The target is a bacterial XRE family transcriptional regulator: MPSKLIPAVAETVKSLRKSSGLTQEELAAAAELDRTYISGIERGVRNVSLSSIEKLSNALSMTLPDFFDELRNVLIQRDAD

The starting antibody Fv (chains numbered sequentially, with H: for heavy, L: for light and no prefix for the target): VH: EVQLVQSGAEVKKPGASVKVSCKASGYRSKTGVNHWVRQAPGQGLEWMGRILPQFGETNYAQKFQGRVTMTRDTSISTAYMELSRLRSDDTAVYYCARLFPDYWGQGTLVTVSS VL: QSVLTQPPSVSEAPRQRVTISCSGSSSDIDDDDIHWYQQLPGKAPKLLIYYDNRRPAGVSDRFSGSKSGTSASLAISGLQSEDEADYYCAADDDDSYYYVFGGGTKLTVL

Backbone model:
Amino acid sequence: MPSKLIPAVAETVKSLRKSSGLTQEELAAAAELDRTYISGIERGVRNVSLSSIEKLSNALSMTLPDFFDELRNVLIQRDAD
Amino acid sequence: EVQLVQSGAEVKKPGASVKVSCKASGYRSKTGVNHWVRQAPGQGLEWMGRILPQFGETNYAQKFQGRVTMTRDTSISTAYMELSRLRSDDTAVYYCARLFPDYWGQGTLVTVSS
Amino acid sequence: QSVLTQPPSVSEAPRQRVTISCSGSSSDIDDDDIHWYQQLPGKAPKLLIYYDNRRPAGVSDRFSGSKSGTSASLAISGLQSEDEADYYCAADDDDSYYYVFGGGTKLTVL
């Protein structure tokens, strides 16, 4: 069955990155991840690991609860569509 | 939720400068990129530039390069846009905005007249 | 620098559907994110559509966005008098840090 979570994480990461004014390269550098990994997450073709979510949260200057609050809001919005 | 509150309307003479402030409050008020967008009377939206919150890096639209300076004071969560060497066609409403998520200030009317 | 072209005005009867176009004049917009804004008279713009076809919370499903090749479209179904506004497309290119607005389209509901 197609995942609901993978596209929601994709949108969440993309929106948080853009609101922070970062390119994919800058986020990748800050999170110590490959840019192609970031691009794959944002295109919804990668199943992101929990450790990568923590690296992304830190790079975006967010606590994990705040990151997951944003993801929750995206999931709610996507379910309403 | 982020609220953006801008400074009040200003009347300026040609050749002067104007500095508009935009105070952010609420969730992630210190971390979002501030954009500045203007709209002349009866005209469309015109993107002027942006300033990043953390290091104050800026990117300006080519049309405004050399006349616009965007700054911020993170201690009071306030961004500033200064436009110098004003001329009559700079008469516009100036908006600050966070574009992701979408929040706009109420706009600041700047009137340039002799 | 990219230019986004919109028709200056469109009109349609209540309860009908209207489409507003947005096209790039000098570059392929397929690689850009296209957003749509509604501006009611005397108000700041409000985001209607982001990332080509996503709706923010609180935006009616009467609004939909699409993008194909060199153009994007905003569709509004079930037209209501409160939909009378100016509508702007915007292009957002990560690599350039720049944002570009279209010229805007005035919608009249007859």

All structures and outcomes here are model predictions, and none has been checked by experiment.

## Candidate 1

Scoring H:L99F with L:D94N places the variant above the starting sequence in predicted binding. In CDR-H3, H:F99 reaches target S19, where leucine had no lasting contact. In CDR-L3, L:D94 formed salt bridges with R17 and K18 but sat near the acidic E42. Asparagine hydrogen-bonds to both basic residues without that repulsion and adds a backbone hydrogen bond with Q24. Either mutation could explain the gain, and both enter the parent sequence.

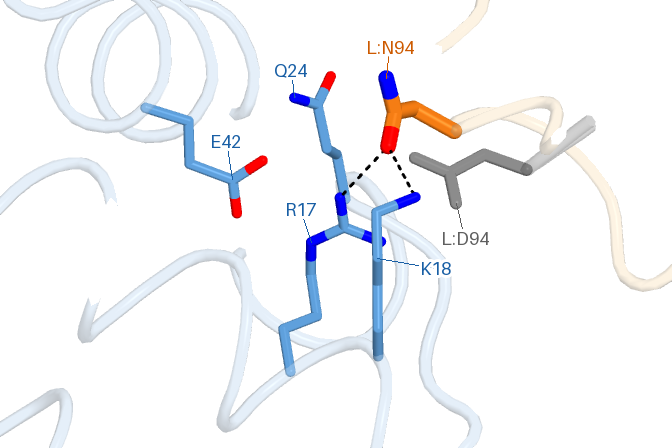
L:D94N beside target R17, K18, Q24 and E42, with the old side chain gray, the new one orange and target residues blue. Throughout, dashed lines are the polar contacts of just the one model drawn; only those that persist from model to model count as bonds in the text.

## Candidate 2

Evaluated together, H:L52A, L:D95N and L:S96T are predicted to bind more strongly than the parent sequence. Alanine drops a faint CDR-H2 contact with S20. In CDR-L3, L:N95 gives up a salt bridge with R35 and only grazes T23, Q24 and R35, while L:T96 brushes T23 as serine did. These contacts do not explain the gain. All three mutations are kept.

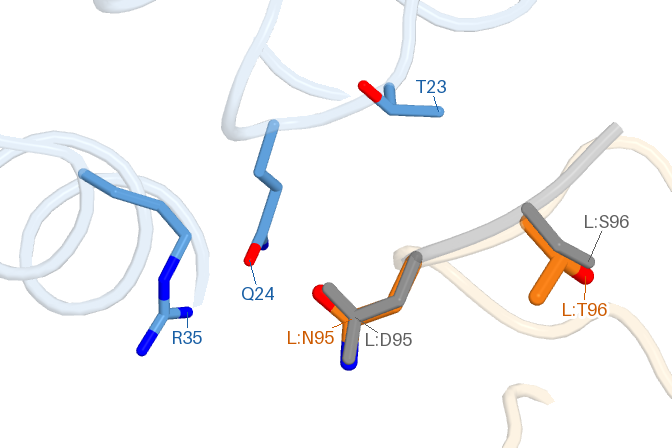
L:D95N and L:S96T with target T23, Q24 and R35.

## Candidate 3

With H:R50Y, L:R54T and L:P56L applied, predicted binding is greatly reduced. In the parent sequence, H:R50 hydrogen-bonds to the G21 backbone, L:R54 in CDR-L2 forms salt bridges with E11 and D81, and L:P56 skims Q77. The variant cannot be placed reliably, so blaming the lost arginines is only an inference. The mutations are dropped.

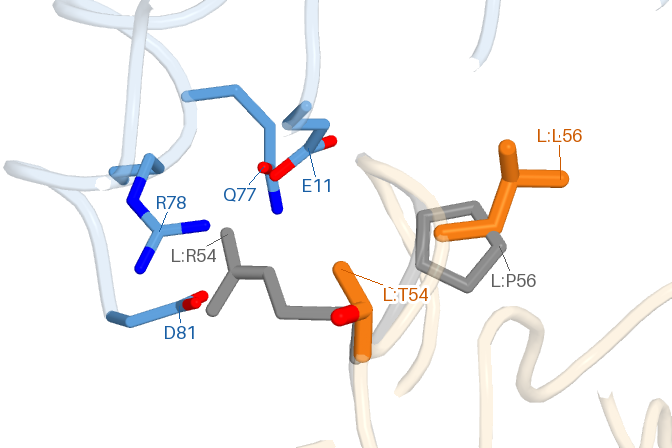
L:R54T and L:P56L overlaid on the parent pose, near target E11, Q77, R78 and D81.

## Candidate 4

The binder receives H:P53D, L:Y51R and L:R54F, and the computed outcome is a steep decline, with no trustworthy bound structure. H:P53 only grazed S20, but L:Y51 in CDR-L2 lay against E11, K14 and K18 and hydrogen-bonded to S15. Arginine there would bring positive charge beside the lysines, and L:F54 cannot form salt bridges. The parent sequence stands.

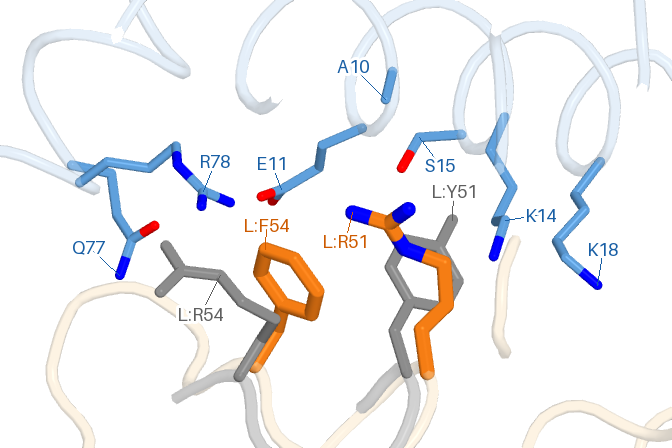
L:Y51R and L:R54F overlaid on the parent pose, near target E11, K14, S15, K18 and R78.

## Candidate 5

Given H:F99T, H:F100D and L:N94E, the binder is expected to bind far worse. Its placement is too uncertain to read new contacts. Aspartate would remove the hydrophobic surface that H:F100 laid against S15 and K18, and L:E94 would restore a negative charge near E42. H:F99 had only a light contact with S19. None of the mutations is kept.

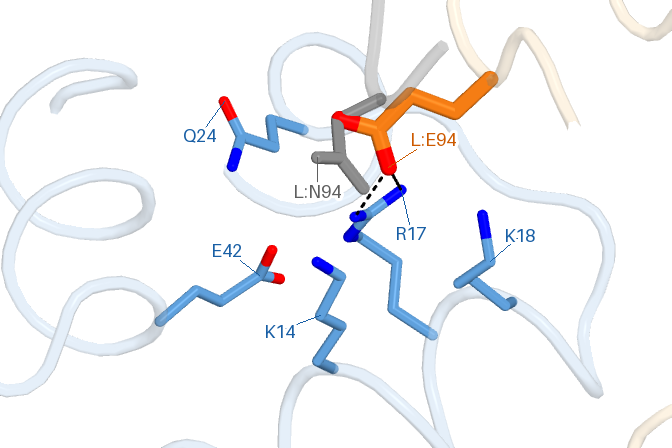
L:N94E among target K14, R17, K18, Q24 and E42.

## Candidate 6

The variant with H:V33H and H:R50A may well bind much less tightly than the parent sequence, according to the prediction. H:V33 in CDR-H1 paired its backbone with that of S19 and nestled against S20 and G21. Histidine may be too bulky for such a close approach, and alanine cannot supply the hydrogen bond from H:R50 to G21. No dependable pose emerges, and both are discarded.

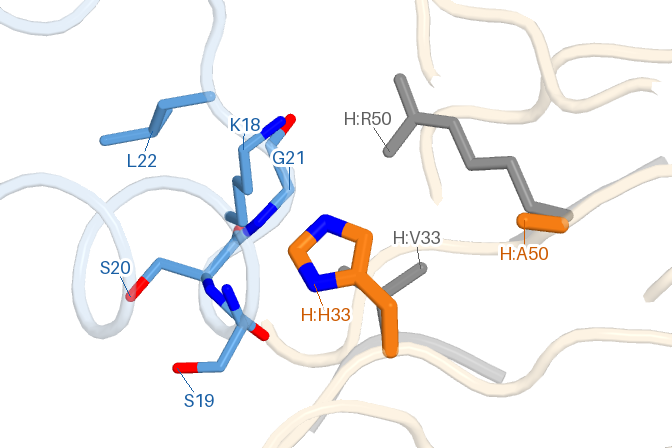
H:V33H and H:R50A overlaid on the parent pose, beside target S19, S20 and G21.

## Candidate 7

Scoring L:Y50Q, L:N94Q and L:Y97K puts predicted binding below that of the parent sequence. The framework residue L:Y50 leaned on E11 and hydrogen-bonded to it, whereas glutamine makes no lasting contact. L:Q94 holds R17 but loses K18 and Q24, suggesting that the shorter amide fits better. L:K97 stays against T23 and replaces tyrosine's contacts with E26 by a salt bridge. The set is dropped.

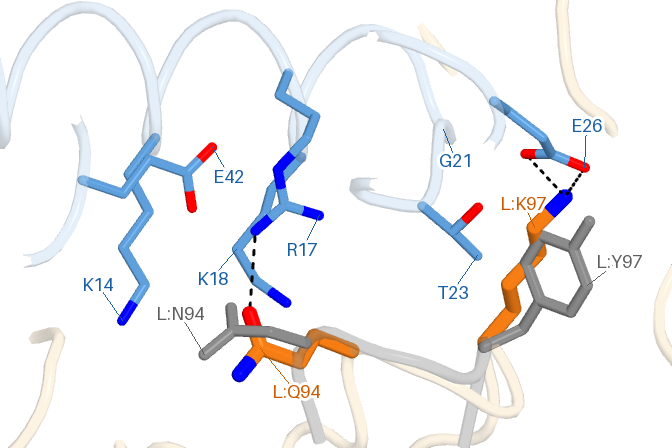
L:N94Q and L:Y97K with target R17, K18, T23 and E26.

## Candidate 8

Evaluated alone, H:P101L gives stronger predicted binding than the parent sequence. Neither proline nor leucine at this CDR-H3 position touches the target consistently, so contacts offer no explanation. Releasing proline's backbone constraint might help neighboring H:F99 and H:F100 settle. The mutation is carried forward.

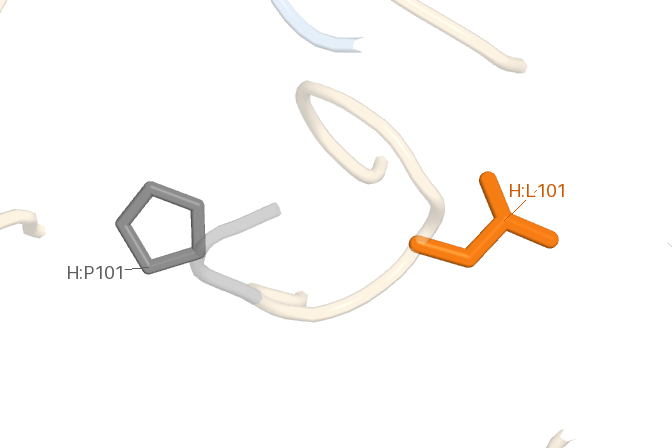
H:P101L with the old binder overlaid on the new pose and no target residue close enough to draw.

## Candidate 9

With H:V33L, L:Y51P and L:Y97R applied, modelled binding is sharply reduced, and the complex has no reliable geometry. Leucine may crowd the backbone pairing of H:V33 with S19. Proline cannot reproduce the spread of L:Y51 across E11, K14 and K18, and L:R97 lacks the ring that rested on T23 and E26. These effects cannot be separated, and the parent sequence is unchanged.

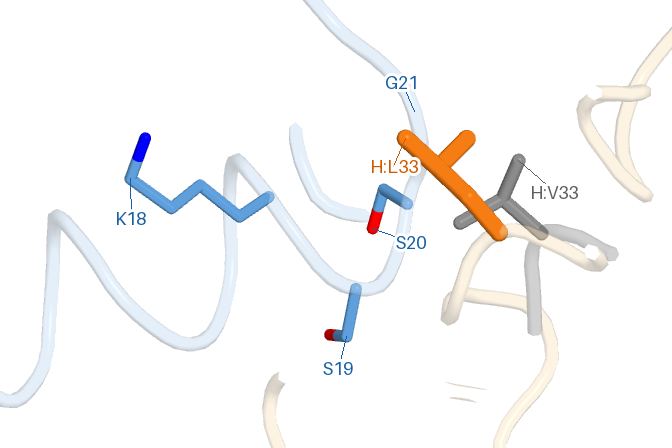
H:V33L overlaid on the parent pose, beside target K18, S19, S20 and G21.

## Candidate 10

The binder receives H:G32Y, H:E57K and H:F100I, and the predicted outcome is an improvement. H:Y32 in CDR-H1 rests against S19, which glycine hardly reached. In CDR-H2, H:K57 turns a like-charge encounter with E26 into a salt bridge. H:I100 keeps the contact with K18, and H:F99 now also meets S15 and K18.

Better packing and charge matching plausibly outweigh the hydrogen bonds lost from H:Y27 to E70 and from H:R28 to S20, though no single mutation can take the credit. All three join the parent sequence.

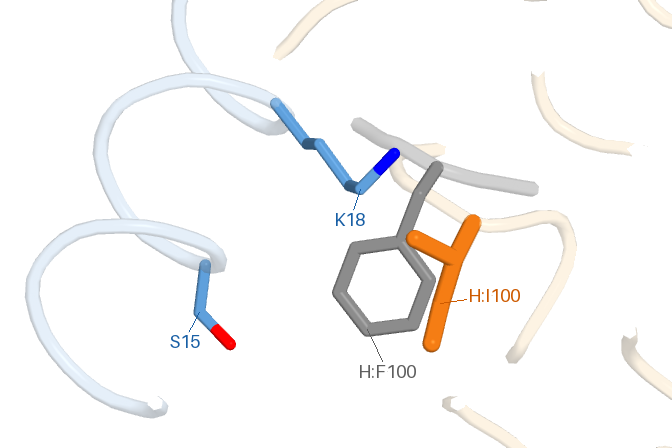
H:F100I next to target S15 and K18.

## Candidate 11

Given L:Y50F, the binder is expected to bind about as well as before. Removing the hydroxyl costs the hydrogen bonds to E11 and Q77 and leaves the ring just brushing E11, while L:R55 gains a salt bridge with D81. Either the hydroxyl adds little or the new bridge compensates. The parent sequence keeps tyrosine.

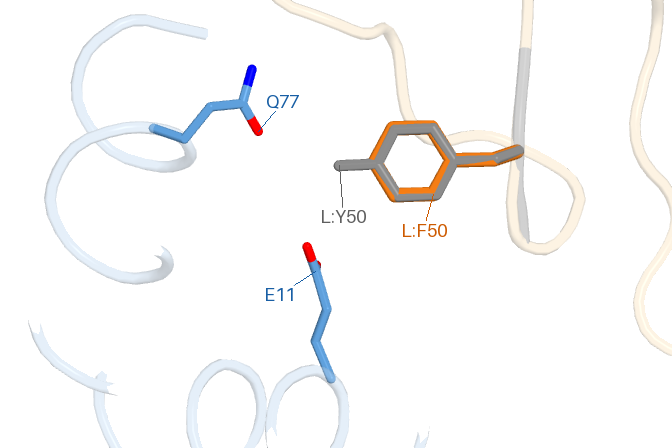
L:Y50F with target E11 and Q77.

## Candidate 12

Taken together, H:V33H, H:P53L and L:R55A may well leave binding much weaker, the model suggests. No credible pose is available. Previously H:V33 and H:P53 sat against S19 and S20 respectively, and L:R55 made a backbone hydrogen bond with Q77. Crowding is a plausible cause, since every candidate that enlarges H:V33 fares badly, although always alongside other mutations. None is retained.

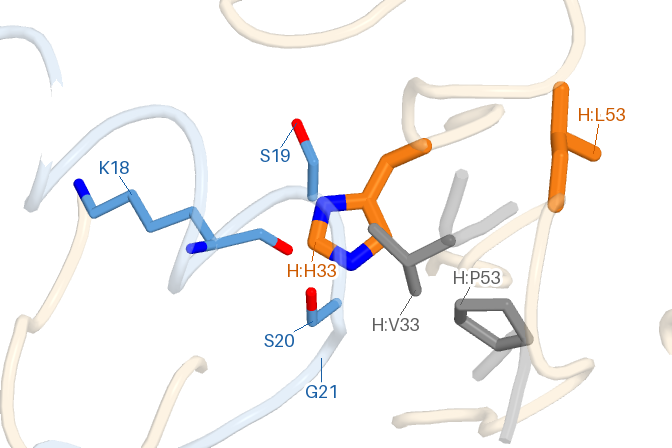
H:V33H and H:P53L beside target K18, S19, S20 and G21.

## Candidate 13

Scoring H:I100L places it below the parent sequence in predicted binding. Isoleucine presses against K18, whereas leucine scarcely reaches it. The two are equal in size and similarly hydrophobic, so shape probably matters: isoleucine's branching may better fit the lysine's aliphatic stem. Isoleucine stays.

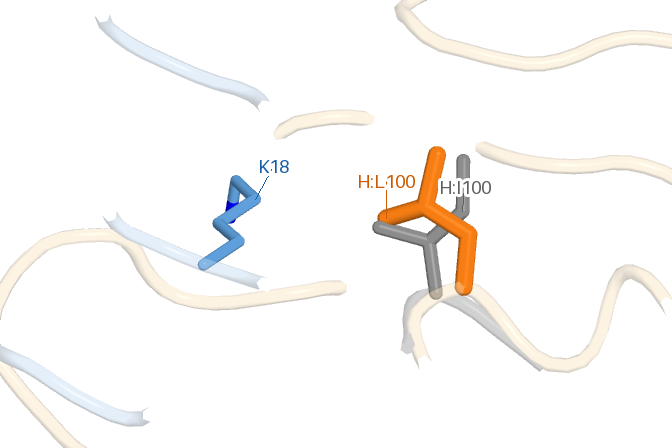
H:I100L next to target K18.

## Candidate 14

Evaluated alone, L:R54D is predicted to bind more weakly than the parent sequence. Arginine bridged to E11 and D81 and lay along R78 despite their shared charge. Aspartate loses those contacts and faces E11 with a like charge, and the backbone hydrogen bond between L:R55 and Q77 disappears. The acidic neighbors apparently matter more here than R78, and arginine is retained.

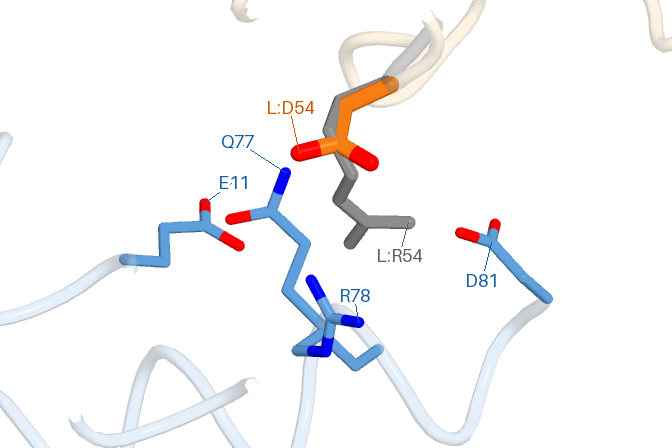
L:R54D among target E11, Q77, R78 and D81.

## Candidate 15

With L:Y50R applied, predicted binding is greatly reduced. Arginine trades tyrosine's hydrogen bonds for salt bridges with E11 and D81 and packing against Q77. Elsewhere, H:I100 loses K18, L:R55 loses its bond to Q77 and L:N95 loses one to R35. Since phenylalanine is tolerated, the ring may help seat the interface, while extra charge may add little where L:R54 already engages the same acids. The mutation is rejected.

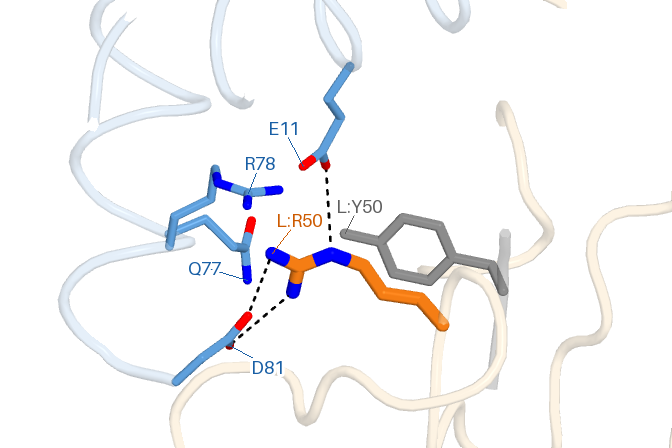
L:Y50R among target E11, Q77, R78 and D81.

## Candidate 16

Taken alone, L:Y51W may well bind far less tightly than the parent sequence, going by the prediction. Tryptophan still lies against E11 and K14 and touches S15, but loses the hydrogen bond to S15 and the contact with K18. The salt bridge from L:D33 to K18 and the hydrogen bond from L:Y50 to Q77 also vanish, suggesting that the larger ring disturbs its neighbors. Tyrosine stays.

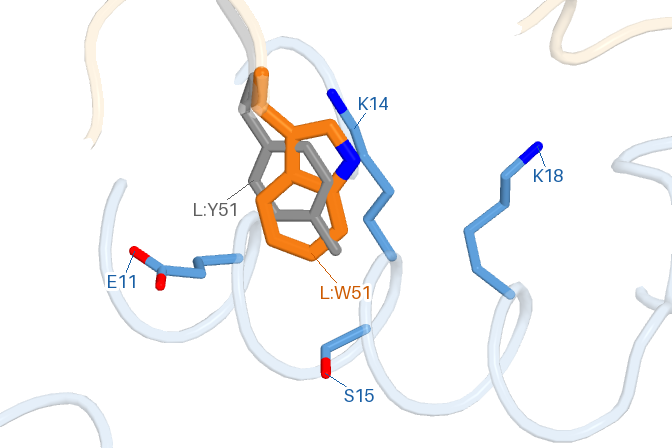
L:Y51W with target E11, K14, S15 and K18.

## What the predictions favor

Candidate 10 is the best overall, with a confidently modelled interface and far better predicted binding than the start. It carries H:G32Y, H:L52A, H:E57K, H:L99F, H:F100I, H:P101L, L:D94N, L:D95N and L:S96T.

Its sequence: VH: EVQLVQSGAEVKKPGASVKVSCKASGYRSKTYVNHWVRQAPGQGLEWMGRIAPQFGKTNYAQKFQGRVTMTRDTSISTAYMELSRLRSDDTAVYYCARFILDYWGQGTLVTVSS VL: QSVLTQPPSVSEAPRQRVTISCSGSSSDIDDDDIHWYQQLPGKAPKLLIYYDNRRPAGVSDRFSGSKSGTSASLAISGLQSEDEADYYCAADDNNTYYYVFGGGTKLTVL

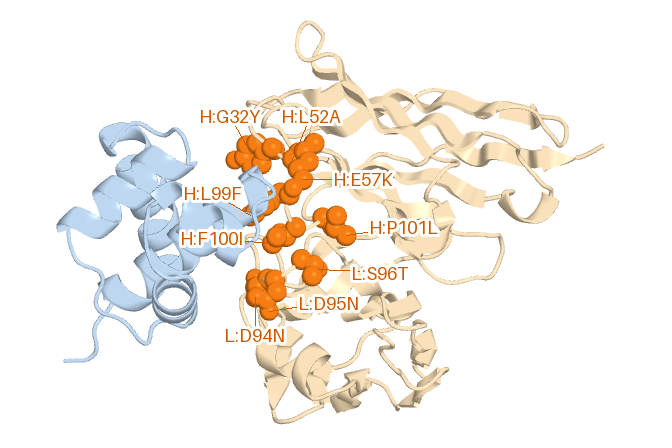
The final complex, with the target pale blue, the binder pale orange and side chains that differ from the start as orange spheres.

The predictions favor a binder that surrounds target K18 and its helix, with acids at L:D33 and L:D92, tyrosine at L:Y51, and hydrophobic side chains at H:F99 and H:I100. Around S19 to G21, they favor a compact H:V33 for backbone pairing, supported by H:Y32 and H:P53 for packing and H:R50 as a hydrogen-bond donor. The acidic patches suit positive partners, with L:R54 at E11 and D81 and H:K57 at E26, which L:Y97 also contacts. A short neutral amide at L:N94 suits the mixed charges of R17, K18 and E42.

The clearest warnings come from single mutations: avoid an acid at L:R54, tryptophan at L:Y51, leucine at H:I100, and arginine at L:Y50, where tyrosine or phenylalanine serves. Combined mutations argue more tentatively against enlarging H:V33 or placing an acid at H:I100 or L:N94. New salt bridges alone do not ensure better predicted binding when surrounding contacts are lost.